Substitutions in a minibinder against TraJ

The target was TraJ, a conjugal transfer protein from Enterobacteriaceae: MVIIDPIYITHLRKIFPEISEAKLEVLTLFVYGMARKNIATLKGVSVQAVSKSLRELCDIYGVSNHDGLKTIYAIRLDLHNHLDLCS

The starting binder had 92 residues: NDEEDEFDDDEEEAAEELEAELLASLSDKERKKLIARLKYNFLKRMERMHKRRIARLARSGASPAAIELVRRFLRRVQESIREVEELIEELQ

Computed backbone of the complex, before any changes:
């Protein structure tokens, strides 16, 4: 099942070029407030796989906890929206 | 800090085990309906976020092109919501 619109995910990949599309999908679902178990159900993967992805994302973006990911996501999205004219 | 707004690790683990048992007991139709509702809830949050972004961009004096880009994404989310609503209705 397609979860995130392919056009929108392509846009997000420009904002988060450091990570795979699979990790970006997990990140987005998490930031929008979906519990890990529901992300796992929706993506058809184990909860352990979701937790591993979130931990890897924390390592990549240098945050100590999962809530820091929400902050990073919001900042990058806002920056990109304001700078879209230049890129 | 936000731990109170999320389940504790022990509660999350217990909820995981219970959810796995519930999922295993569902028929294919019931499972598809659950998945469609999860997607619906995500899409509604995404719709809300895009609307907030449009308002923020307008207040900050962003270009019409930047605002229109987010409006295009919003319209696509709204179309996806309608598709999922139709799917949920068909699965009843």
């Amino acid at each position: 099942m397609v979860i995130i619109d392919p056009i929108y995910i392509t846009h997000l990949r420009k904002i988060f070029p450091e990570i795979s599309e699979a990790k970006l999908e997990v990140l987005t679902l998490f930031v929008y407030g979906m519990a890990r178990k529901n992300i796992a159900t929706l993506k058809g993967v184990s909860v352990q796989a979701v937790s591993k992805s979130l931990r890897e994302l924390c390592d990549i973006y240098g945050v100590s906890n999962h809530d820091g990911l929400k902050t990073i996501y919001a900042i990058r999205l806002d920056l990109h929206n304001h700078l879209d004219l230049c890129s | 800090n936000d731990e109170e707004d999320e389940f504790d690790d022990d509660e999350e683990e217990a909820a995981e085990e219970l959810e796995a048992e519930l999922l295993a007991s569902l028929s294919d139709k019931e499972r598809k309906k659950l998945i469609a509702r999860l997607k619906y809830n995500f899409l509604k949050r995404m719709e809300r976020m895009h609307k907030r972004r449009i308002a923020r961009l307008a207040r900050s004096g962003a270009s019409p092109a930047a605002i229109e880009l987010v409006r295009r994404f919003l319209r696509r989310v709204q179309e996806s919501i309608r598709e999922v609503e139709e799917l949920i209705e068909e699965l009843q």

The site was largely helical. Binder helix 2 ran across the target's N-terminal residues, Y8 and Y32, reaching N38 and T41 at one end and L77 and D78 at the other. Helix 1 lay by target T41 and V47, and helix 3 by target D5, I7, Y8 and H11. Nothing here was measured; all structures and binding effects were computed. Each mutant was built on, and compared with, the best design so far, the incumbent.

K39->R with L69->I weakened predicted binding. In helix 2, the arginine kept the lysine's contact with target M1 and its hydrogen bond to the V2 backbone, but lost I3. In helix 3, the isoleucine gave up a faint contact with target H11. The pose shifted, and either substitution could have been responsible.

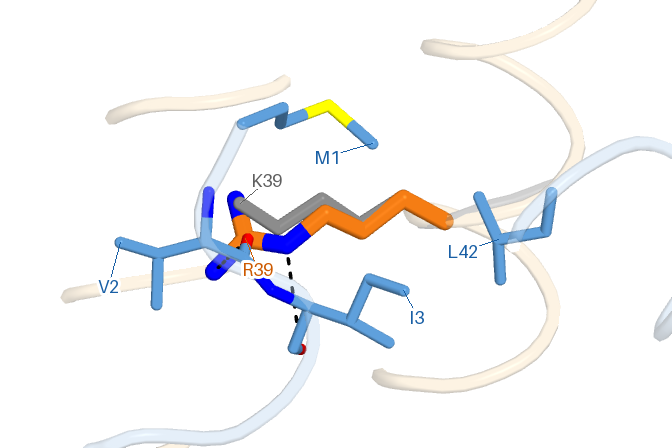
K39->R near target M1, V2, I3 and L42, with the old side chain gray, the new one orange and target residues blue. These views use one predicted model apiece and draw its polar contacts as dashes; the text counts only contacts that most of the models share.

The mutant pairing E12->Q with L38->M showed a large loss of predicted affinity. In helix 1, Q12 made a hydrogen bond to target R36, which the glutamate had only grazed. In helix 2, M38 kept target N38 and T41 and added L42. Binder E19 and R53 also gained contacts, while binder F42 lost target T28. The contacts hardly explained so large a drop, though removing an acid near R36 may have mattered.

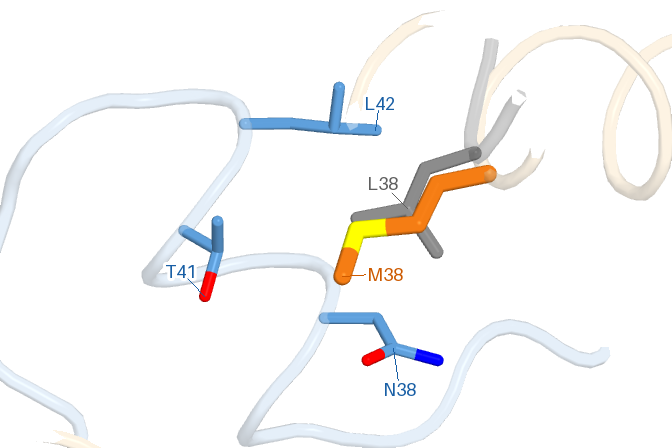
L38->M with target N38, T41 and L42.

Predicted binding by the F73->Y mutant resembled that of the incumbent. The helix 3 ring stayed against target Y8 and H11, gaining a hydrogen bond to H11 but losing I7. The polar gain and the hydrophobic loss may have cancelled, and phenylalanine stayed.

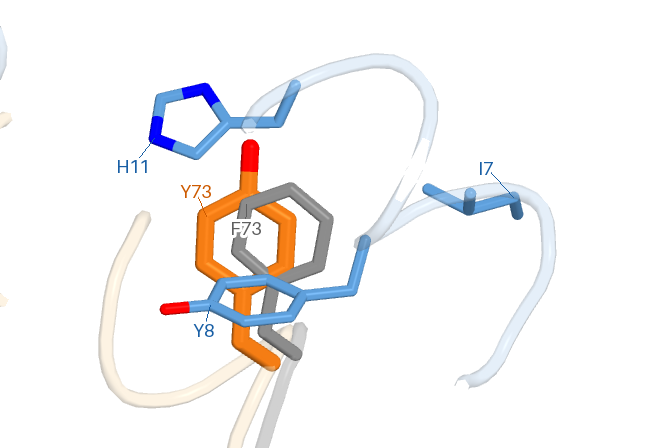
F73->Y with target I7, Y8 and H11.

Introduced together into helix 1, E16->N and E19->N improved the computed affinity. E16 had simply rested against target V47. In a shifted pose, N16 lay along target S46, V47 and Q48, hydrogen bonding to the V47 backbone and to Q48. N19 made a hydrogen bond to target T41, where E19 had had no stable partner. Short amides, able to both donate and accept, seemed to suit this uncharged polar patch, although the credit could not be divided. This mutant became the incumbent.

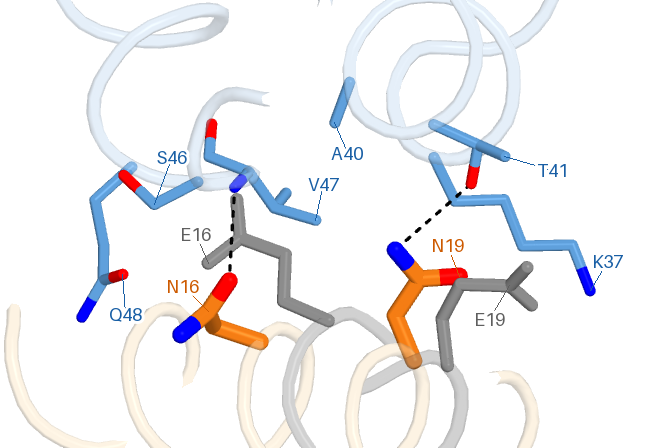
E16->N and E19->N near target T41, S46, V47 and Q48, with the old binder superposed on the new pose.

After L23->N, the binder was predicted to hold the target far more loosely than the incumbent did. The helix 1 leucine had leaned on target T41, whereas the asparagine only brushed target K37 and N38 in a different pose. A polar amide was presumably a poor replacement for that nonpolar contact.

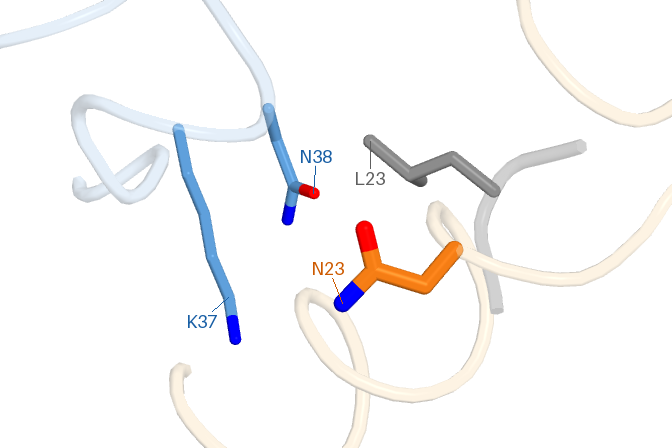
L23->N near target K37 and N38, with the old binder superposed on the new pose.

L23->T weakened predicted binding. The threonine met target L42 instead of T41, again in a different pose. Its methyl group offered some nonpolar surface, but apparently not the leucine's reach.

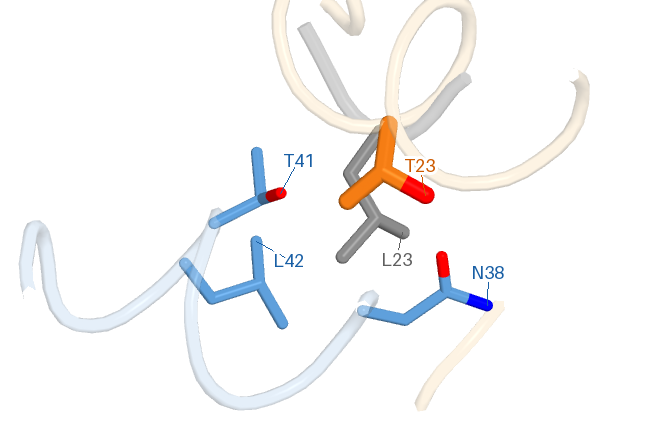
L23->T near target N38, T41 and L42, with the old binder superposed on the new pose.

The E13->L mutant came out level with the incumbent in predicted affinity. Both side chains only skimmed target Q48, so this helix 1 position was probably too peripheral for its chemistry to count.

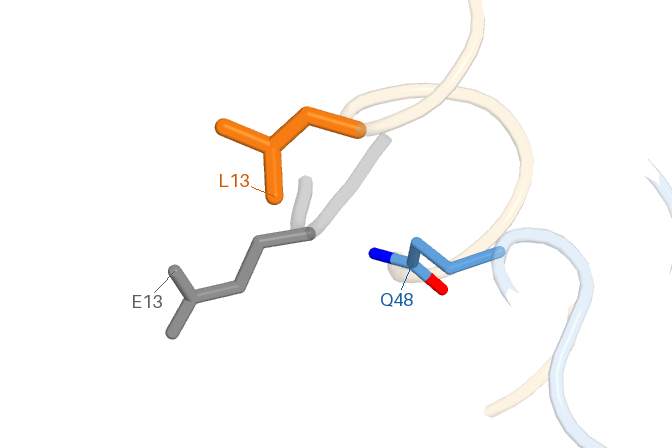
E13->L beside target Q48.

Modelled binding by the mutant carrying D2->T and R76->Y trailed far behind the incumbent's. Binder position 2, in the N-terminal loop, had no lasting target contact either way. In helix 3, R76 had formed a salt bridge with target D5 and lain against I7. The tyrosine still touched and hydrogen bonded to D5, but lost the charge pair and I7, and binder F73 lost I7 too. That made R76->Y the likelier cause, though it was not tested alone.

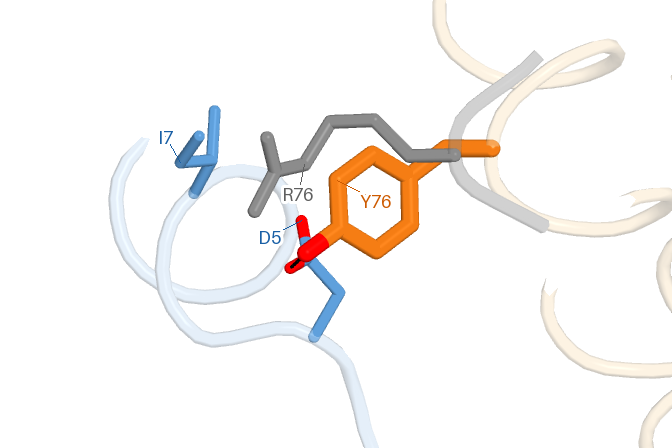
R76->Y with target D5 and I7.

Placed in the binder, K39->H compromised the predicted affinity. The lysine's contacts with target M1, V2 and I3 gave way to packing and hydrogen bonds with target Y8 and Y32, in a different pose. Like the arginine mutant, this one lost I3, suggesting that lysine's slim, flexible chain fitted the target's N-terminus best.

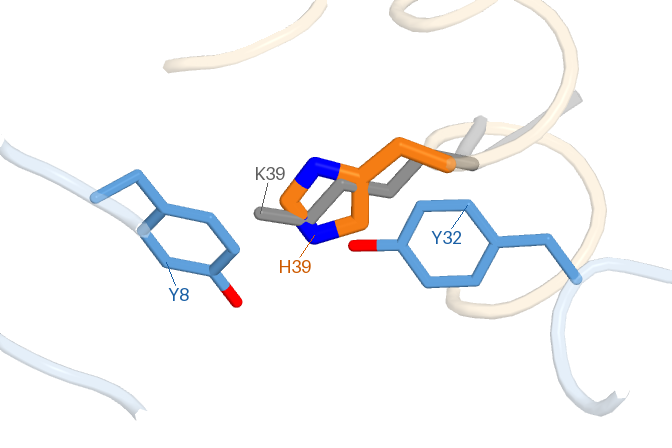
K39->H near target Y8 and Y32, with the old binder superposed on the new pose.

After M49->I, the modelled grip on the target was looser than the incumbent's. Both helix 2 side chains sat against target Y32, so the contacts did not explain the loss. A stiff, beta-branched residue may have been harder to accommodate beside the ring.

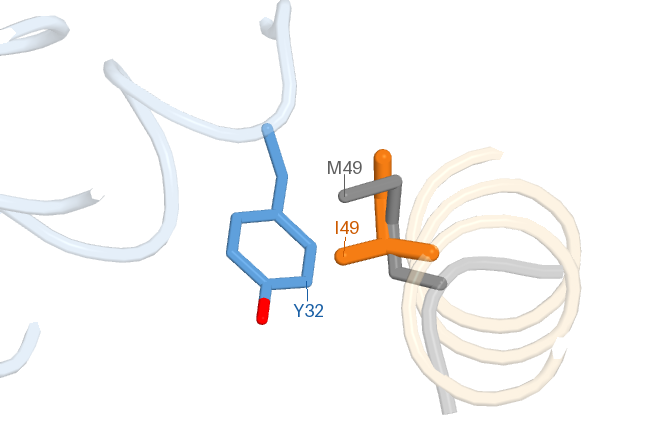
M49->I beside target Y32.

F42->A weakened predicted binding. The helix 2 phenylalanine had nestled among target I4, T28, L29 and Y32, while alanine only grazed L29 and M34. Binder M46 traded target Y8 for I4, which probably could not make up for removing a whole ring from this hydrophobic patch.

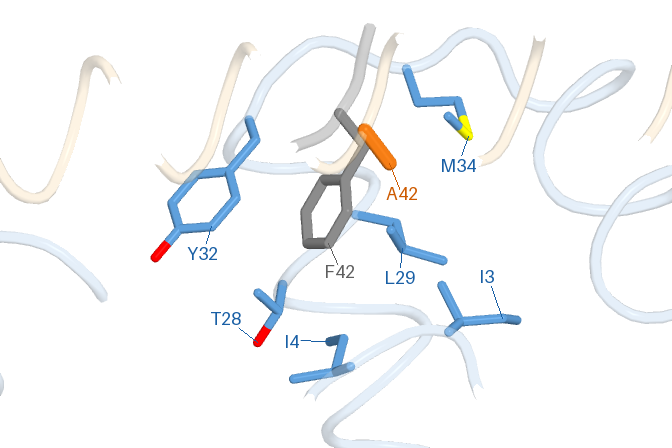
F42->A with target I3, I4, T28, L29, Y32 and M34.

The mutant combining M49->L and L87->V showed a loss of predicted affinity. L49 kept the contact with target Y32, and position 87 in helix 3 had no steady hold on the target before or after. Branching beside Y32 may again have been awkward, but the valine could equally have disturbed the binder's own packing.

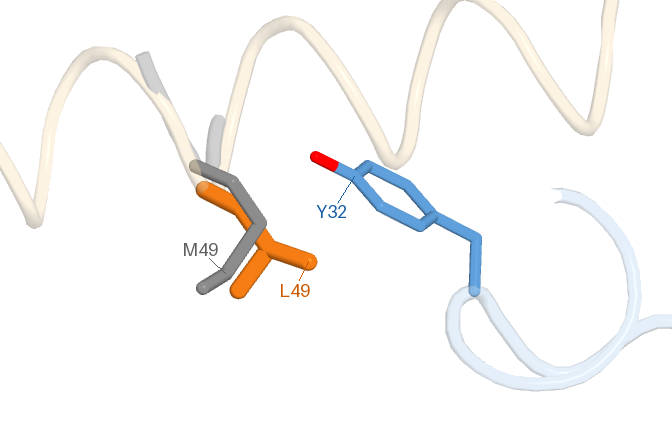
M49->L beside target Y32.

Computed binding by the mutant with D5->L and E13->K resembled the incumbent's. Binder position 5, in the loop, lost fleeting contacts with target R36 and H66, and K13 skimmed target Q48 as the glutamate had. Tolerance of a charge reversal fitted a peripheral role for position 13. Neither substitution was kept.

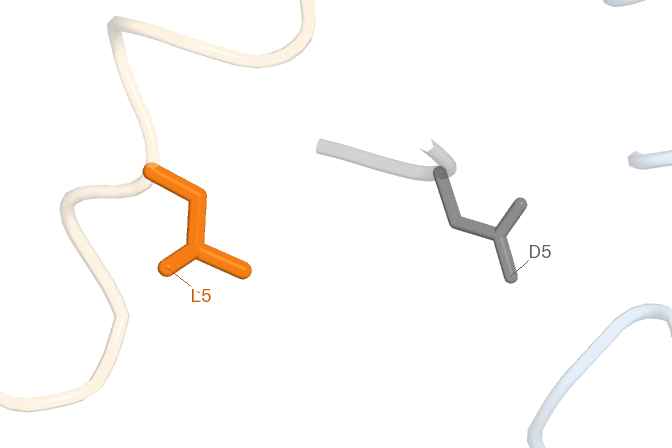
D5->L, with the old binder superposed on the new pose and no target residue near enough to draw.

Introduced into helix 2, M46->R lowered the predicted affinity. The methionine had lain against target Y8 and Y32. In a different pose, the arginine touched target A74 and formed a salt bridge with D78. The aromatic pair seemed to prefer a nonpolar partner, and the new charge pair did not compensate.

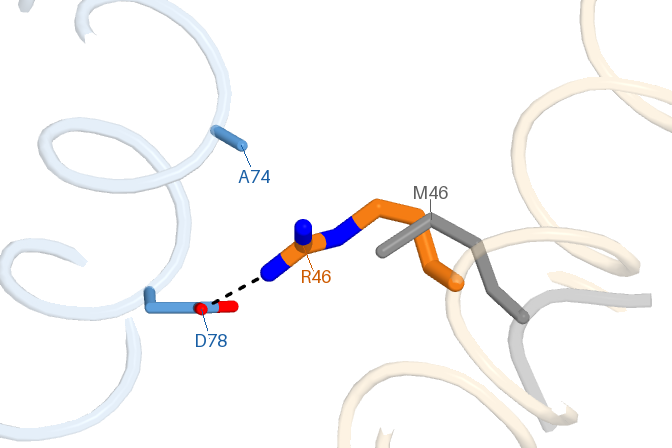
M46->R near target A74 and D78, with the old binder superposed on the new pose.

After L38->G, the binder was predicted to hold on far more weakly than the incumbent. The leucine had rested on target N38 and T41, and without it the complex could not be modelled reliably. Lost packing and a more flexible helix 2 were both plausible causes.

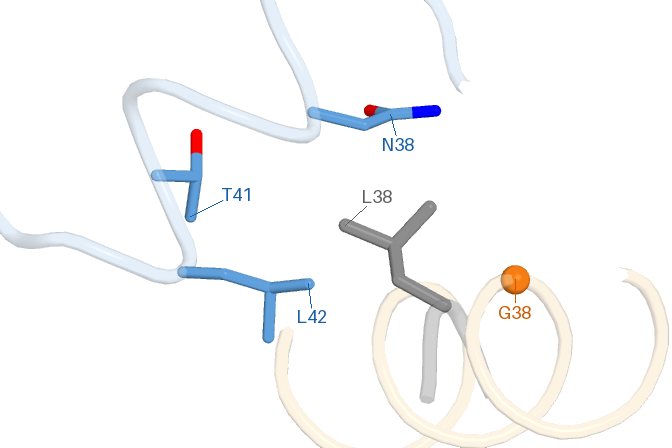
L38->G with target N38, T41 and L42.

L23->G weakened predicted binding. The contact with target T41 vanished and the pose shifted, costing binder N16 its hydrogen bond to the target V47 backbone and binder N19 its bond to T41. Since every replacement at 23 altered the pose, the leucine appeared to hold helix 1 in register.

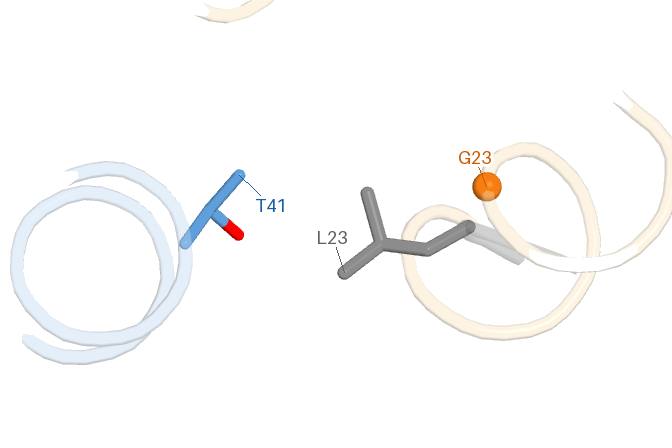
L23->G beside target T41.

The M49->G mutant showed a gain in predicted affinity and became the incumbent. Glycine left only a trace of the contact with target Y32, while binder L38 picked up target L42. Given the isoleucine and leucine mutants, one reading was that bulk at 49 hindered helix 2 from settling, though the contacts alone did not establish this.

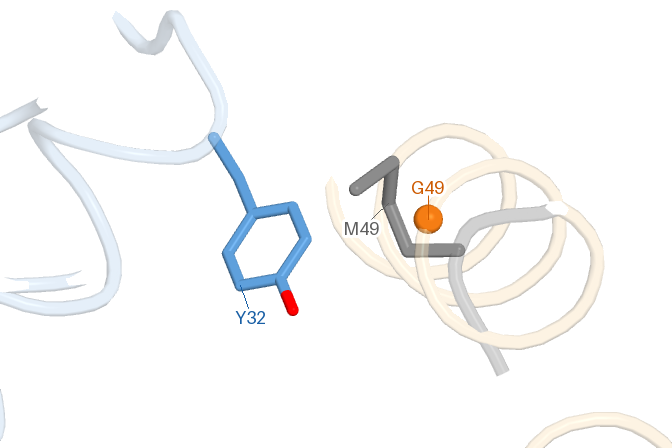
M49->G beside target Y32.

The best design overall carried E16->N, E19->N and M49->G, and was predicted to bind far better than the start, with a confidently modelled interface: NDEEDEFDDDEEEAANELNAELLASLSDKERKKLIARLKYNFLKRMERGHKRRIARLARSGASPAAIELVRRFLRRVQESIREVEELIEELQ

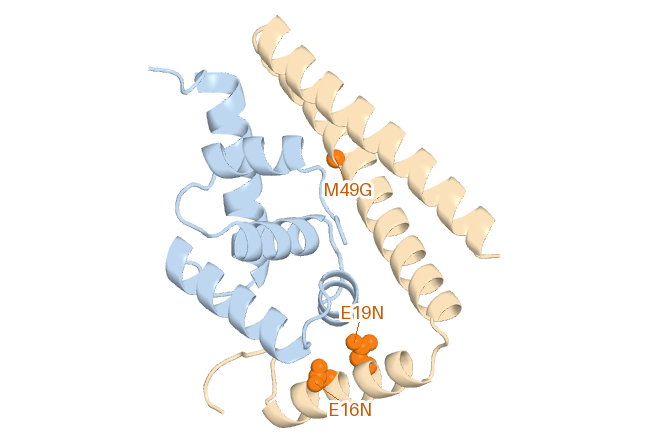
The final complex, with the target pale blue, the binder pale orange and side chains that differ from the start as orange spheres.

For this target, the predictions favored a nonpolar core on binder helix 2: a large aromatic at 42 among target I4, T28, L29 and Y32, methionine at 46 against target Y8 and Y32, and leucine at 38 over target N38, T41 and L42. They preferred lysine at 39 for the target's N-terminus, and glycine over bulky side chains at 49. On helix 1 they favored leucine at 23 against target T41, with the asparagine pair at 16 and 19 hydrogen bonding to target V47, Q48 and T41. On helix 3, either phenylalanine or tyrosine served at 73. Arginine at 76 opposite target D5 looked worth keeping, as did glutamate at 12, which finally formed salt bridges with target R36 and R55, though both were changed only in double mutants. Binder positions 5 and 13 looked permissive.

The predictions argued against trimming binder positions 23, 38 or 42, placing a polar residue at 23, or putting arginine at 46. A new hydrogen bond or salt bridge did not raise predicted affinity when it came at the expense of existing nonpolar packing.